The nanobody covered a patch of strands, loops and helix on NADPH-dependent 7-cyano-7-deazaguanine reductase from an Actinomycetes bacterium, where exposed phenylalanine and proline rings lay among charged side chains.

Target sequence: MLETLENRFQGRDYLVELGAPEFTSICPLTDAPDFGELTIRYVPGEKLFELKSLRDYLTSFRERKILQEEVVNEVLERLVADGAPRFVEVEGEFAARGGMTTRVVASAGELPDSWISD

Starting nanobody sequence: QVQLQESGGGLVQPGGSLRLSCAASGSISSIKAVGWYRQPPGKQREWVATILRDGIIHYADSVKGRFAISRDNAKNTVYLQMNDLKPEDTAVYYCNARNLRSESWGQGTQVTVSS

The predicted pose of the binder on its target:
Amino acid sequence: MLETLENRFQGRDYLVELGAPEFTSICPLTDAPDFGELTIRYVPGEKLFELKSLRDYLTSFRERKILQEEVVNEVLERLVADGAPRFVEVEGEFAARGGMTTRVVASAGELPDSWISD
Amino acid sequence: QVQLQESGGGLVQPGGSLRLSCAASGSISSIKAVGWYRQPPGKQREWVATILRDGIIHYADSVKGRFAISRDNAKNTVYLQMNDLKPEDTAVYYCNARNLRSESWGQGTQVTVSS
């Protein structure tokens, strides 16, 4: 369960962007490590994610056998469940393998209308 | 893109040891993963070991306890210490460097374990 802090600016729409440039997990098909960078963007509701707890959660994937697509979606679901953000997006960029790279993006909730144009 | 050069391969009897070296043309301290793969005769290339930038190490089950990967950032070199070698370890061994958007391979070095 992710730890959270009170959002003191609930009447204001603002974006928090968090980066995890050293993300790693284990490929379930080959047992070799997978690695990449995660970017989390969210518009807070009542809560902010506490960074040490979030870092520890992401680090817990280091020994997990899990597909890259599943990583991004599992992290998204956890953020929704524990932080109840108004909007959240998880993007994973995963290292080249055999000349191909993988980018996975998943989101929940809605951005403020004034931010969506253009 | 970093260039990689393997060395240290050769002929060895079962139970013997070899140390492979992988020299990089640039700094390895910024590379997210450096590792070793091997291609046995008539088989596809398979993963052996990886050392991540933060120092975490992973091994394939077939080599755990016998092989040790290490790196020397000052020399821009990664090593594979291979102990208790078996005939099934016979392969061309390749060094591999991976960053988010790039992957580099060495030319390979032959390891032959023969009684």
């Amino acid at each position: 369960m992710l730890e959270t802090l009170e959002n003191r600016f609930q009447g204001r729409d603002y974006l928090v962007e968090l980066g995890a440039p050293e993300f790693t997990s284990i490929c379930p098909l080959t047992d070799a490590p997978d690695f990449g960078e995660l970017t989390i963007r969210y518009v807070p509701g009542e809560k902010l994610f506490e960074l040490k707890s979030l870092r520890d959660y992401l680090t817990s994937f280091r020994e997990r056998k899990i597909l890259q697509e599943e990583v991004v979606n599992e992290v998204l679901e956890r953020l929704v469940a524990d932080g109840a953000p108004r909007f959240v997006e998880v993007e994973g960029e995963f290292a080249a393998r055999g000349g191909m790279t993988t980018r996975v993006v998943a989101s929940a909730g809605e951005l403020p209308d004034s931010w969506i144009s253009d | 893109q970093v260039q990689l050069q393997e060395s240290g391969g050769g002929l060895v009897q079962p139970g013997g040891s070899l140390r492979l070296s992988c020299a990089a043309s640039g700094s390895i301290s910024s590379i997210k993963a450096v590792g070793w793969y091997r291609q046995p005769p008539g088989k596809q290339r398979e993963w052996v070991a990886t050392i991540l930038r933060d120092g975490i190490i992973h091994y394939a089950d077939s080599v755990k306890g016998r092989f040790a990967i290490s790196r020397d950032n000052a020399k821009n070199t990664v090593y594979l210490q291979m102990n208790d070698l078996k005939p099934e370890d016979t392969a061309v061994y390749y060094c591999n460097a991976r960053n988010l958007r790039s992957e580099s391979w060495g030319q390979g070095t032959q390891v032959t374990v023969s009684s």

Every structure and binding outcome here was predicted by computer, and none was measured. Residues are numbered sequentially along each chain, without an antibody numbering scheme. Each variant was made from the baseline, the best nanobody so far, and compared with it. Residues belong to the nanobody unless marked as the target's.

## Variant 1

L52T, R98L and E103S altered three contacts: Leu52 against target Thr24, Arg98 against target Phe35, and Glu103 hydrogen-bonded to the backbone of target Gly98. The combination was predicted to be highly damaging. No reliable binding pose emerged, leaving the cause unclear.

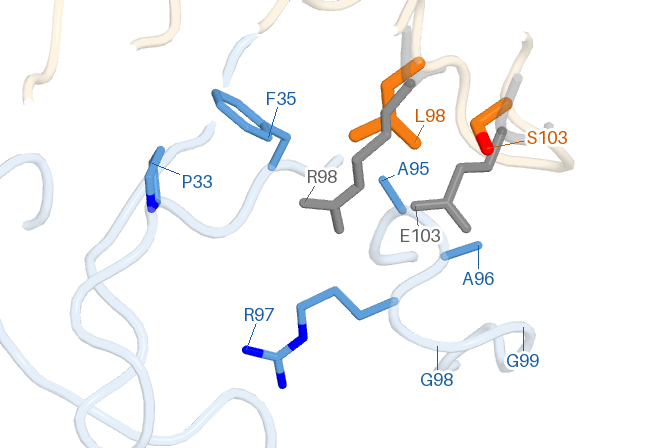
R98L and E103S near target Phe35, Ala96 and Gly98, with old side chains gray, new ones orange and target residues blue. Dashes in these pictures mark polar contacts in a single prediction; the text goes by what most predictions agree on, which may be fewer bonds.

## Variant 2

A33F and R98W put aromatic rings at two positions touching target Phe35, while D54S removed a salt bridge to target Arg62. Predicted affinity was far lower, and the nanobody could not be placed with confidence. Crowding or the lost charge pair may have contributed.

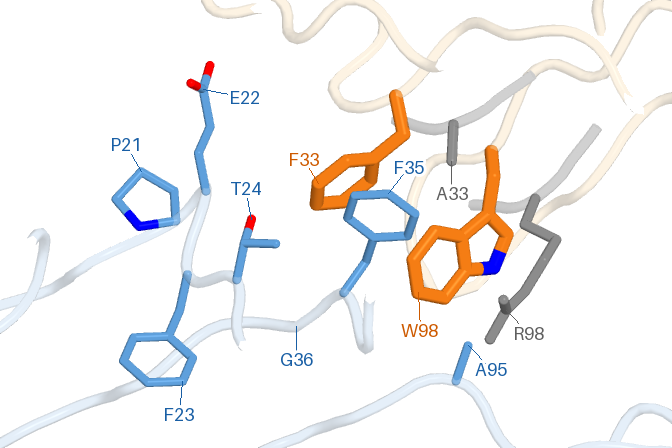
R98W and A33F around target Phe35.

## Variant 3

L52F enlarged the leucine on target Thr24, and R98G removed the side chain lying on target Phe35. The pair was predicted to be neutral, and the starting design remained the baseline. Phe52 reached target Thr24, Pro33 and Phe35, whereas Gly98 only grazed that last ring, so added packing may have offset lost packing.

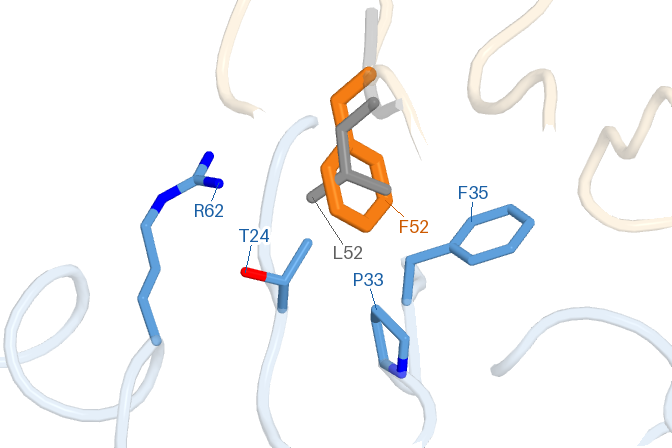
L52F beside target Thr24, Pro33 and Phe35.

## Variant 4

A33L extended the CDR1 alanine on target Phe35, and I56D put a charge on a CDR2 residue that scarcely reached target Arg62. Together they were predicted to be strongly beneficial and became the baseline. Leu33 spread across target Pro33, Asp34 and Phe35, while Asp56 formed a salt bridge with target Arg62 despite the nearby target Glu63. Arg98 also paired with target Asp34. Both packing and charge complementarity plausibly helped.

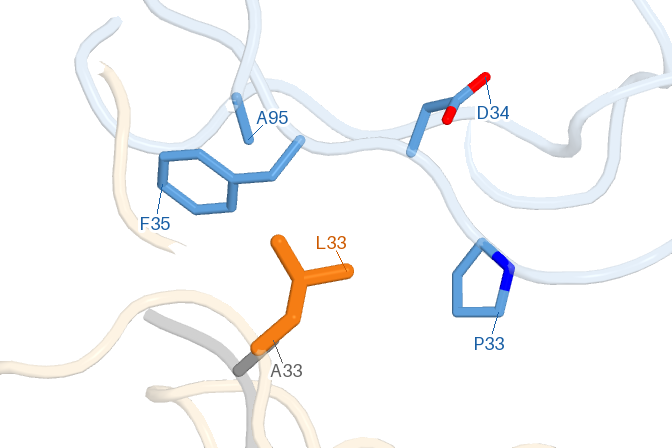
A33L beside target Pro33, Asp34 and Phe35.

## Variant 5

K32R replaced the lysine on target Phe35, and L100N made polar the leucine against target Glu37 and Phe94. Predicted affinity was much lower. Arg32 gained a salt bridge to target Glu37 and a hydrogen bond to the backbone of target Pro21, but Asn100 kept only a backbone bond to target Ala96. In this setting, the lost packing may have outweighed the new bonds.

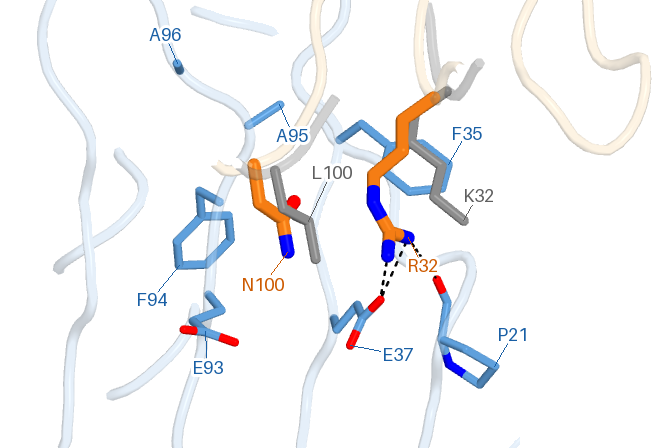
L100N and K32R near target Pro21, Glu37 and Phe94.

## Variant 6

L33A and D56I reverted the residues contacting target Pro33 through Phe35 and target Arg62, while L52F changed the leucine on target Thr24. This set was predicted to be deleterious. Phe52 again spread over the target's rings, but Ala33 touched only target Phe35 and Ile56 merely rested against target Arg62. The aromatic packing apparently could not repay the reversions.

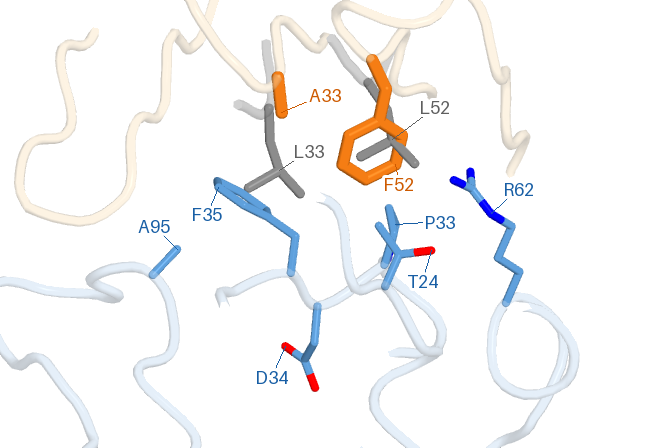
L52F and L33A facing target Thr24, Pro33 and Phe35.

## Variant 7

L33I reshaped the leucine over target Pro33 through Phe35, while N99I and E103N changed residues bonded to the target backbone at Ala96 and Gly98. The mutations were predicted to be severely damaging, and no dependable pose was found. Isoleucine branches close to the backbone and might have disturbed either loop.

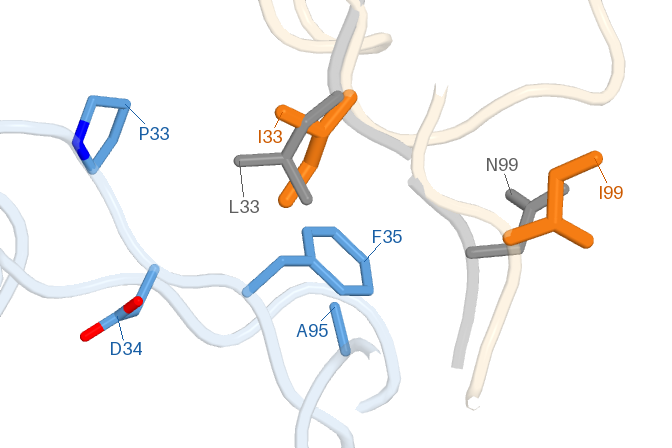
L33I and N99I laid onto the baseline's pose, near target Phe35 and Ala95.

## Variant 8

K32Q, T50S and D56S placed neutral polar side chains at contacts with target Phe35, Pro33 and Arg62, respectively. Predicted affinity was lower. All three kept their partners, but Ser56 offered a hydrogen bond in place of a salt bridge, a likely cost. Leu33 also slipped off target Phe35.

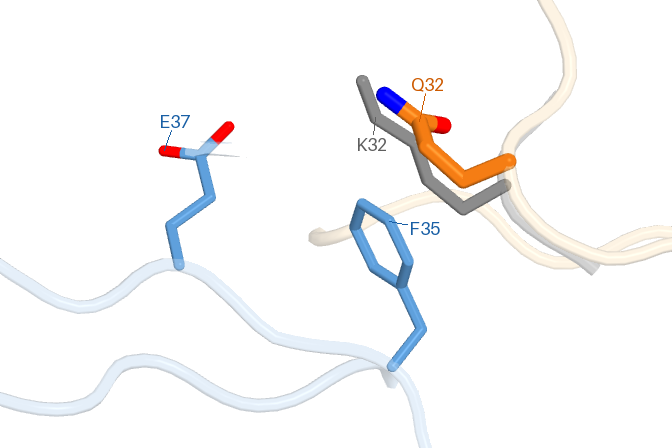
K32Q beside target Phe35 and Glu37.

## Variant 9

T50W enlarged the threonine on target Pro33, and L100K put a positive charge where leucine met target Glu37 and Phe94. The pair was predicted to be strongly deleterious. The complex was too uncertain to interpret, though tryptophan may have been too bulky.

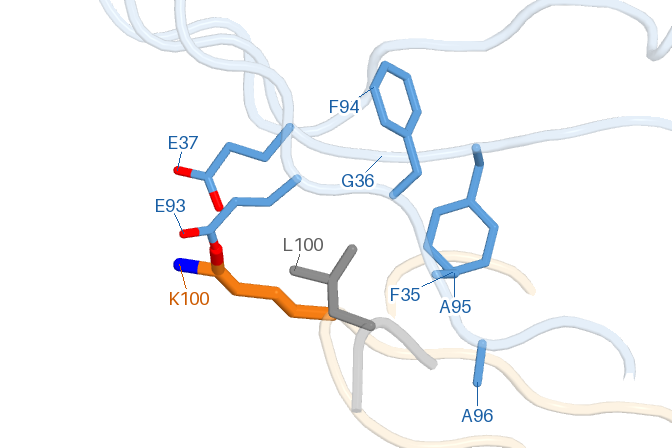
L100K near target Glu37, Glu93 and Phe94.

## Variant 10

N99K, L100Y and E103Y rewrote CDR3, where Asn99 and Leu100 bonded to the backbone of target Ala96 and Glu103 lay against target Arg97. Predicted affinity was far lower. No convincing pose remained, perhaps because the larger side chains hindered the close approach of the two backbones.

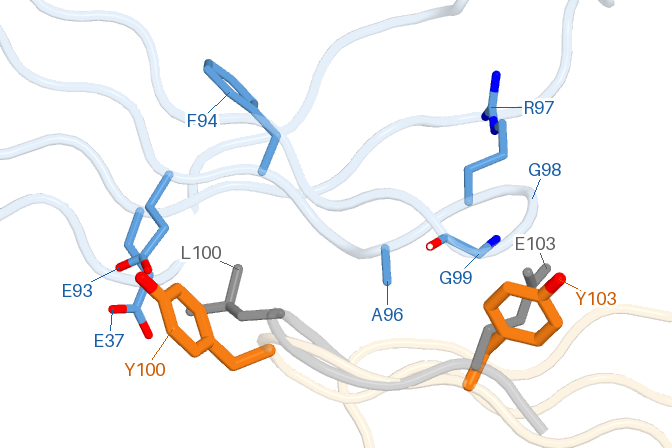
L100Y and E103Y laid onto the baseline's pose, near target Glu37, Phe94 and Arg97.

## Variant 11

K32R again replaced the lysine on target Phe35, now with H58L at the histidine on target Pro33. This pairing was predicted to be advantageous and was carried forward. Arg32 stayed on the ring, formed a salt bridge with target Glu22 and bonded to the target backbone at Pro21 and Gly36. Leu58 and Leu52 both settled against target Arg62. Arginine's extra hydrogen-bond donors and the new leucine packing could each have helped.

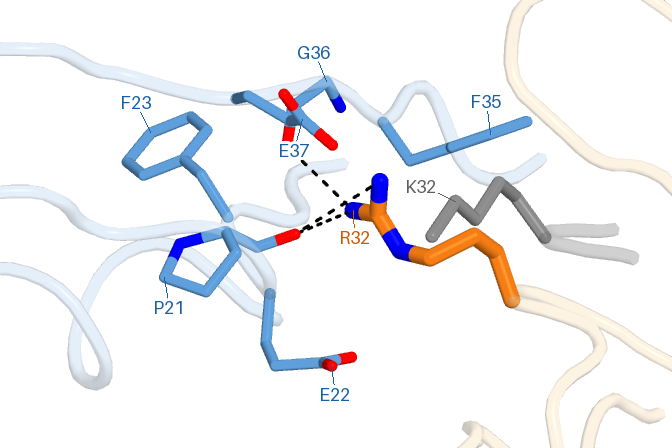
K32R among target Pro21, Glu22, Phe35 and Gly36.

## Variant 12

D56G removed the carboxylate paired with target Arg62, and L100N replaced the leucine lying on target Phe35, Glu37, Phe94 and Ala95. The result was predicted to be damaging. Gly56 hardly reached its partner, and Asn100 made only a backbone bond to target Ala96, so either loss could have mattered.

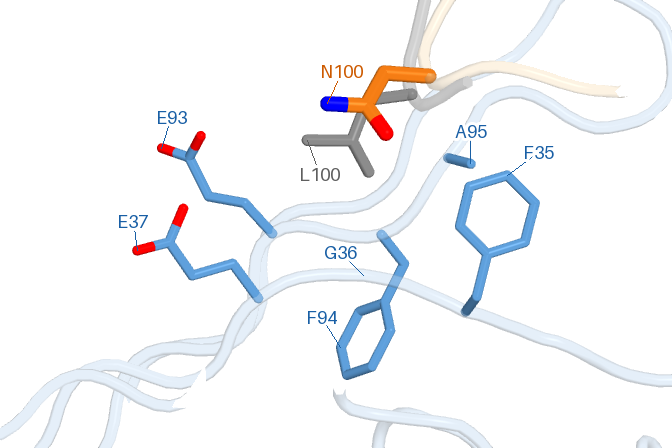
L100N beside target Phe35, Glu37 and Phe94.

## Variant 13

I31F changed a residue with no lasting target contact, while D56G again removed a salt bridge to target Arg62. Predicted affinity was lower. Phe31 found no steady partner, Gly56 only brushed the target arginine, and Arg32 lost its pairing with target Glu22. The mutation shared with the previous variant suggested that Asp56 mattered, without isolating it.

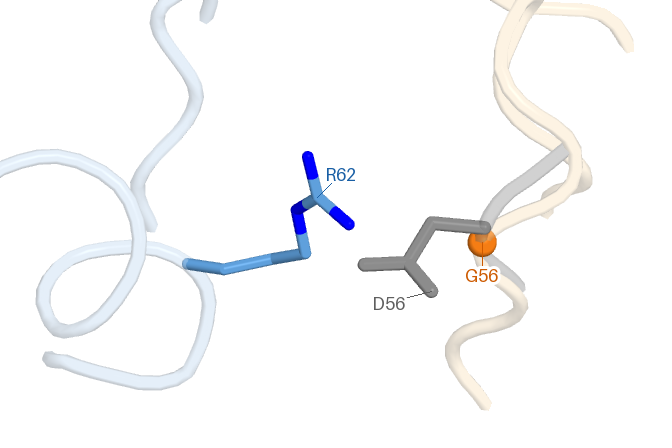
D56G opposite target Arg62.

## Variant 14

I31F altered the same noncontacting position, L33A shortened the leucine on target Pro33 and Phe35, and L100N replaced the leucine against target Phe35, Glu37, Phe94 and Ala95. The trio was predicted to be beneficial and became the baseline. Asn100 now hydrogen-bonded to target Glu37 and the backbone of target Pro21. Arg32 traded its salt bridge for bonds to target Thr24 and the backbone of target Glu22, and Asp61 paired with target Lys65. Phe31 still had no steady contact. The smaller Ala33, touching target Phe35, may have permitted a shift that gave Asn100 the partners it had previously lacked.

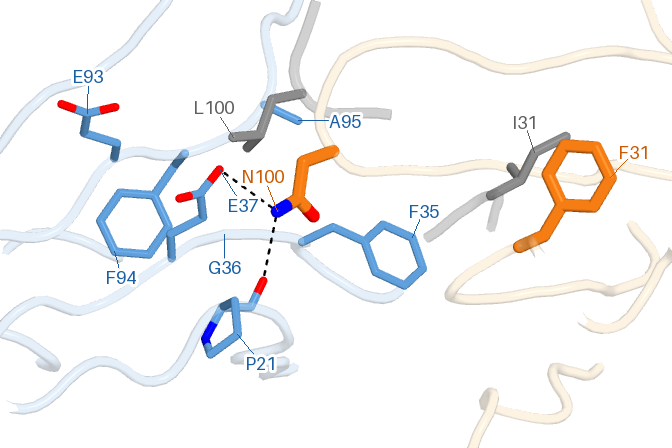
L100N and I31F, with target Pro21, Phe35 and Glu37.

## Variant 15

D56M and N100V put nonpolar side chains at a salt bridge to target Arg62 and at the hydrogen bonds to target Pro21 and Glu37. Predicted affinity was much lower. Met56 lay against target Arg62 and Glu63, and Val100 against target Gly36 and Glu37. Simple contact was probably a poor substitute for polar bonds to these charged groups.

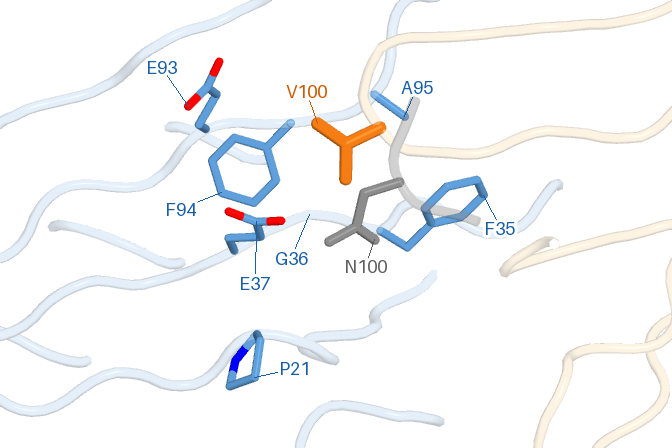
N100V near target Pro21, Gly36 and Glu37.

## Variant 16

T50M lengthened a threonine that only skimmed target Pro33, and L58E made acidic the leucine on target Arg62. These were predicted to be highly deleterious, with no trustworthy pose. Methionine may have crowded the interface, or another acid near Asp54 and Asp56 may have brought repulsion.

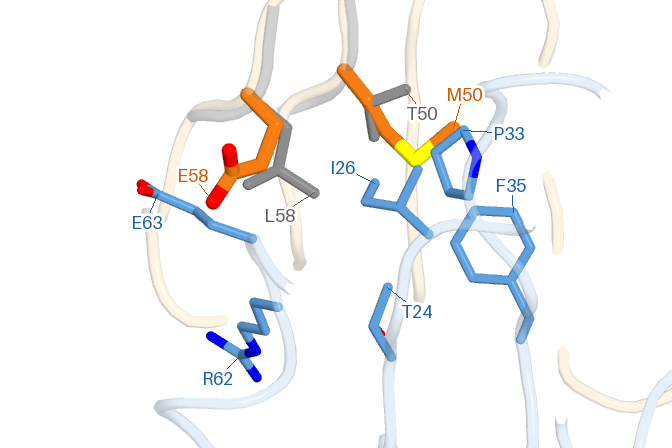
L58E and T50M laid onto the baseline's pose, near target Pro33, Arg62 and Glu63.

## Variant 17

R53N removed a salt bridge to target Glu22, L58Q changed the leucine on target Arg62, and R98Y replaced the arginine on target Phe35. The set was predicted to be very damaging. Gln58 bonded to the backbone of target Arg62 and Tyr98 covered target Phe35 and Ala95, but Asn53 scarcely met its partner. Asp61's salt bridge and Asn100's hydrogen bonds also vanished, suggesting a wider disturbance.

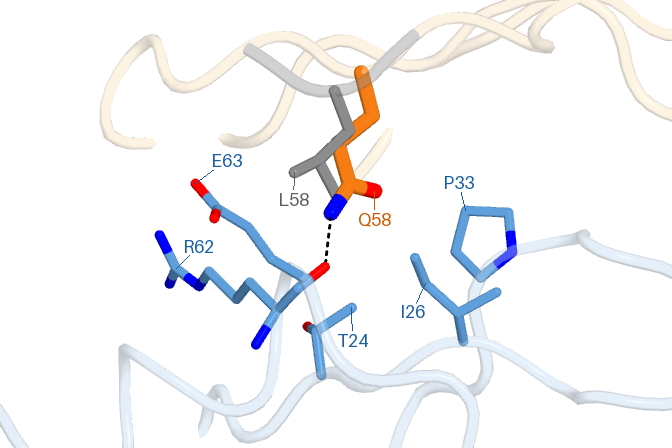
L58Q near target Pro33, Arg62 and Glu63.

## The resulting design

Variant 14 was the best overall, with far higher predicted affinity than the starting nanobody. It carried I31F, K32R, I56D, H58L and L100N, with position 33 back at alanine.

Final sequence: QVQLQESGGGLVQPGGSLRLSCAASGSISSFRAVGWYRQPPGKQREWVATILRDGDILYADSVKGRFAISRDNAKNTVYLQMNDLKPEDTAVYYCNARNNRSESWGQGTQVTVSS

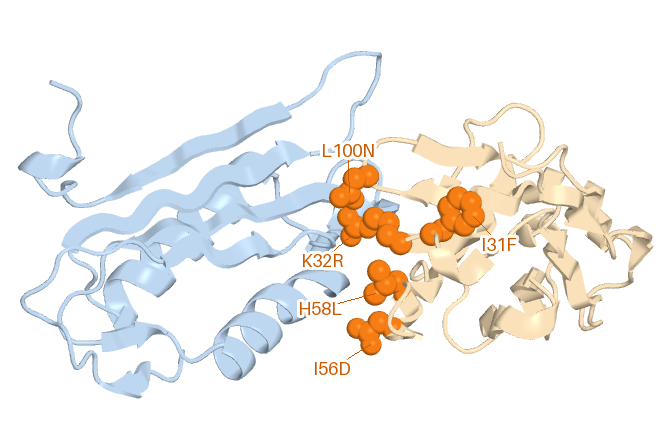
The final complex, with the target pale blue, the nanobody pale orange and side chains that differ from the start as orange spheres.

## What the predictions favored

The predictions favored surrounding target Arg62 with acids at nanobody positions 54 and 56 and leucines at 52 and 58. Every variant that gave up Asp56 fared worse, although each carried other mutations too. Target Phe35 was covered by Arg32, Ala33 and Arg98, and target Pro33 by framework Trp47, while Arg53 and Asp61 paired with target Glu22 and Lys65.

Positions 32 and 100 favored hydrogen-bonding side chains, but only in context: arginine and asparagine fared badly together in one setting and well alongside Phe31, Ala33 and Leu58. The combinations to avoid, by these predictions, were those that removed the charges at 53, 54 or 56, enlarged Thr50, or replaced several CDR3 residues at once.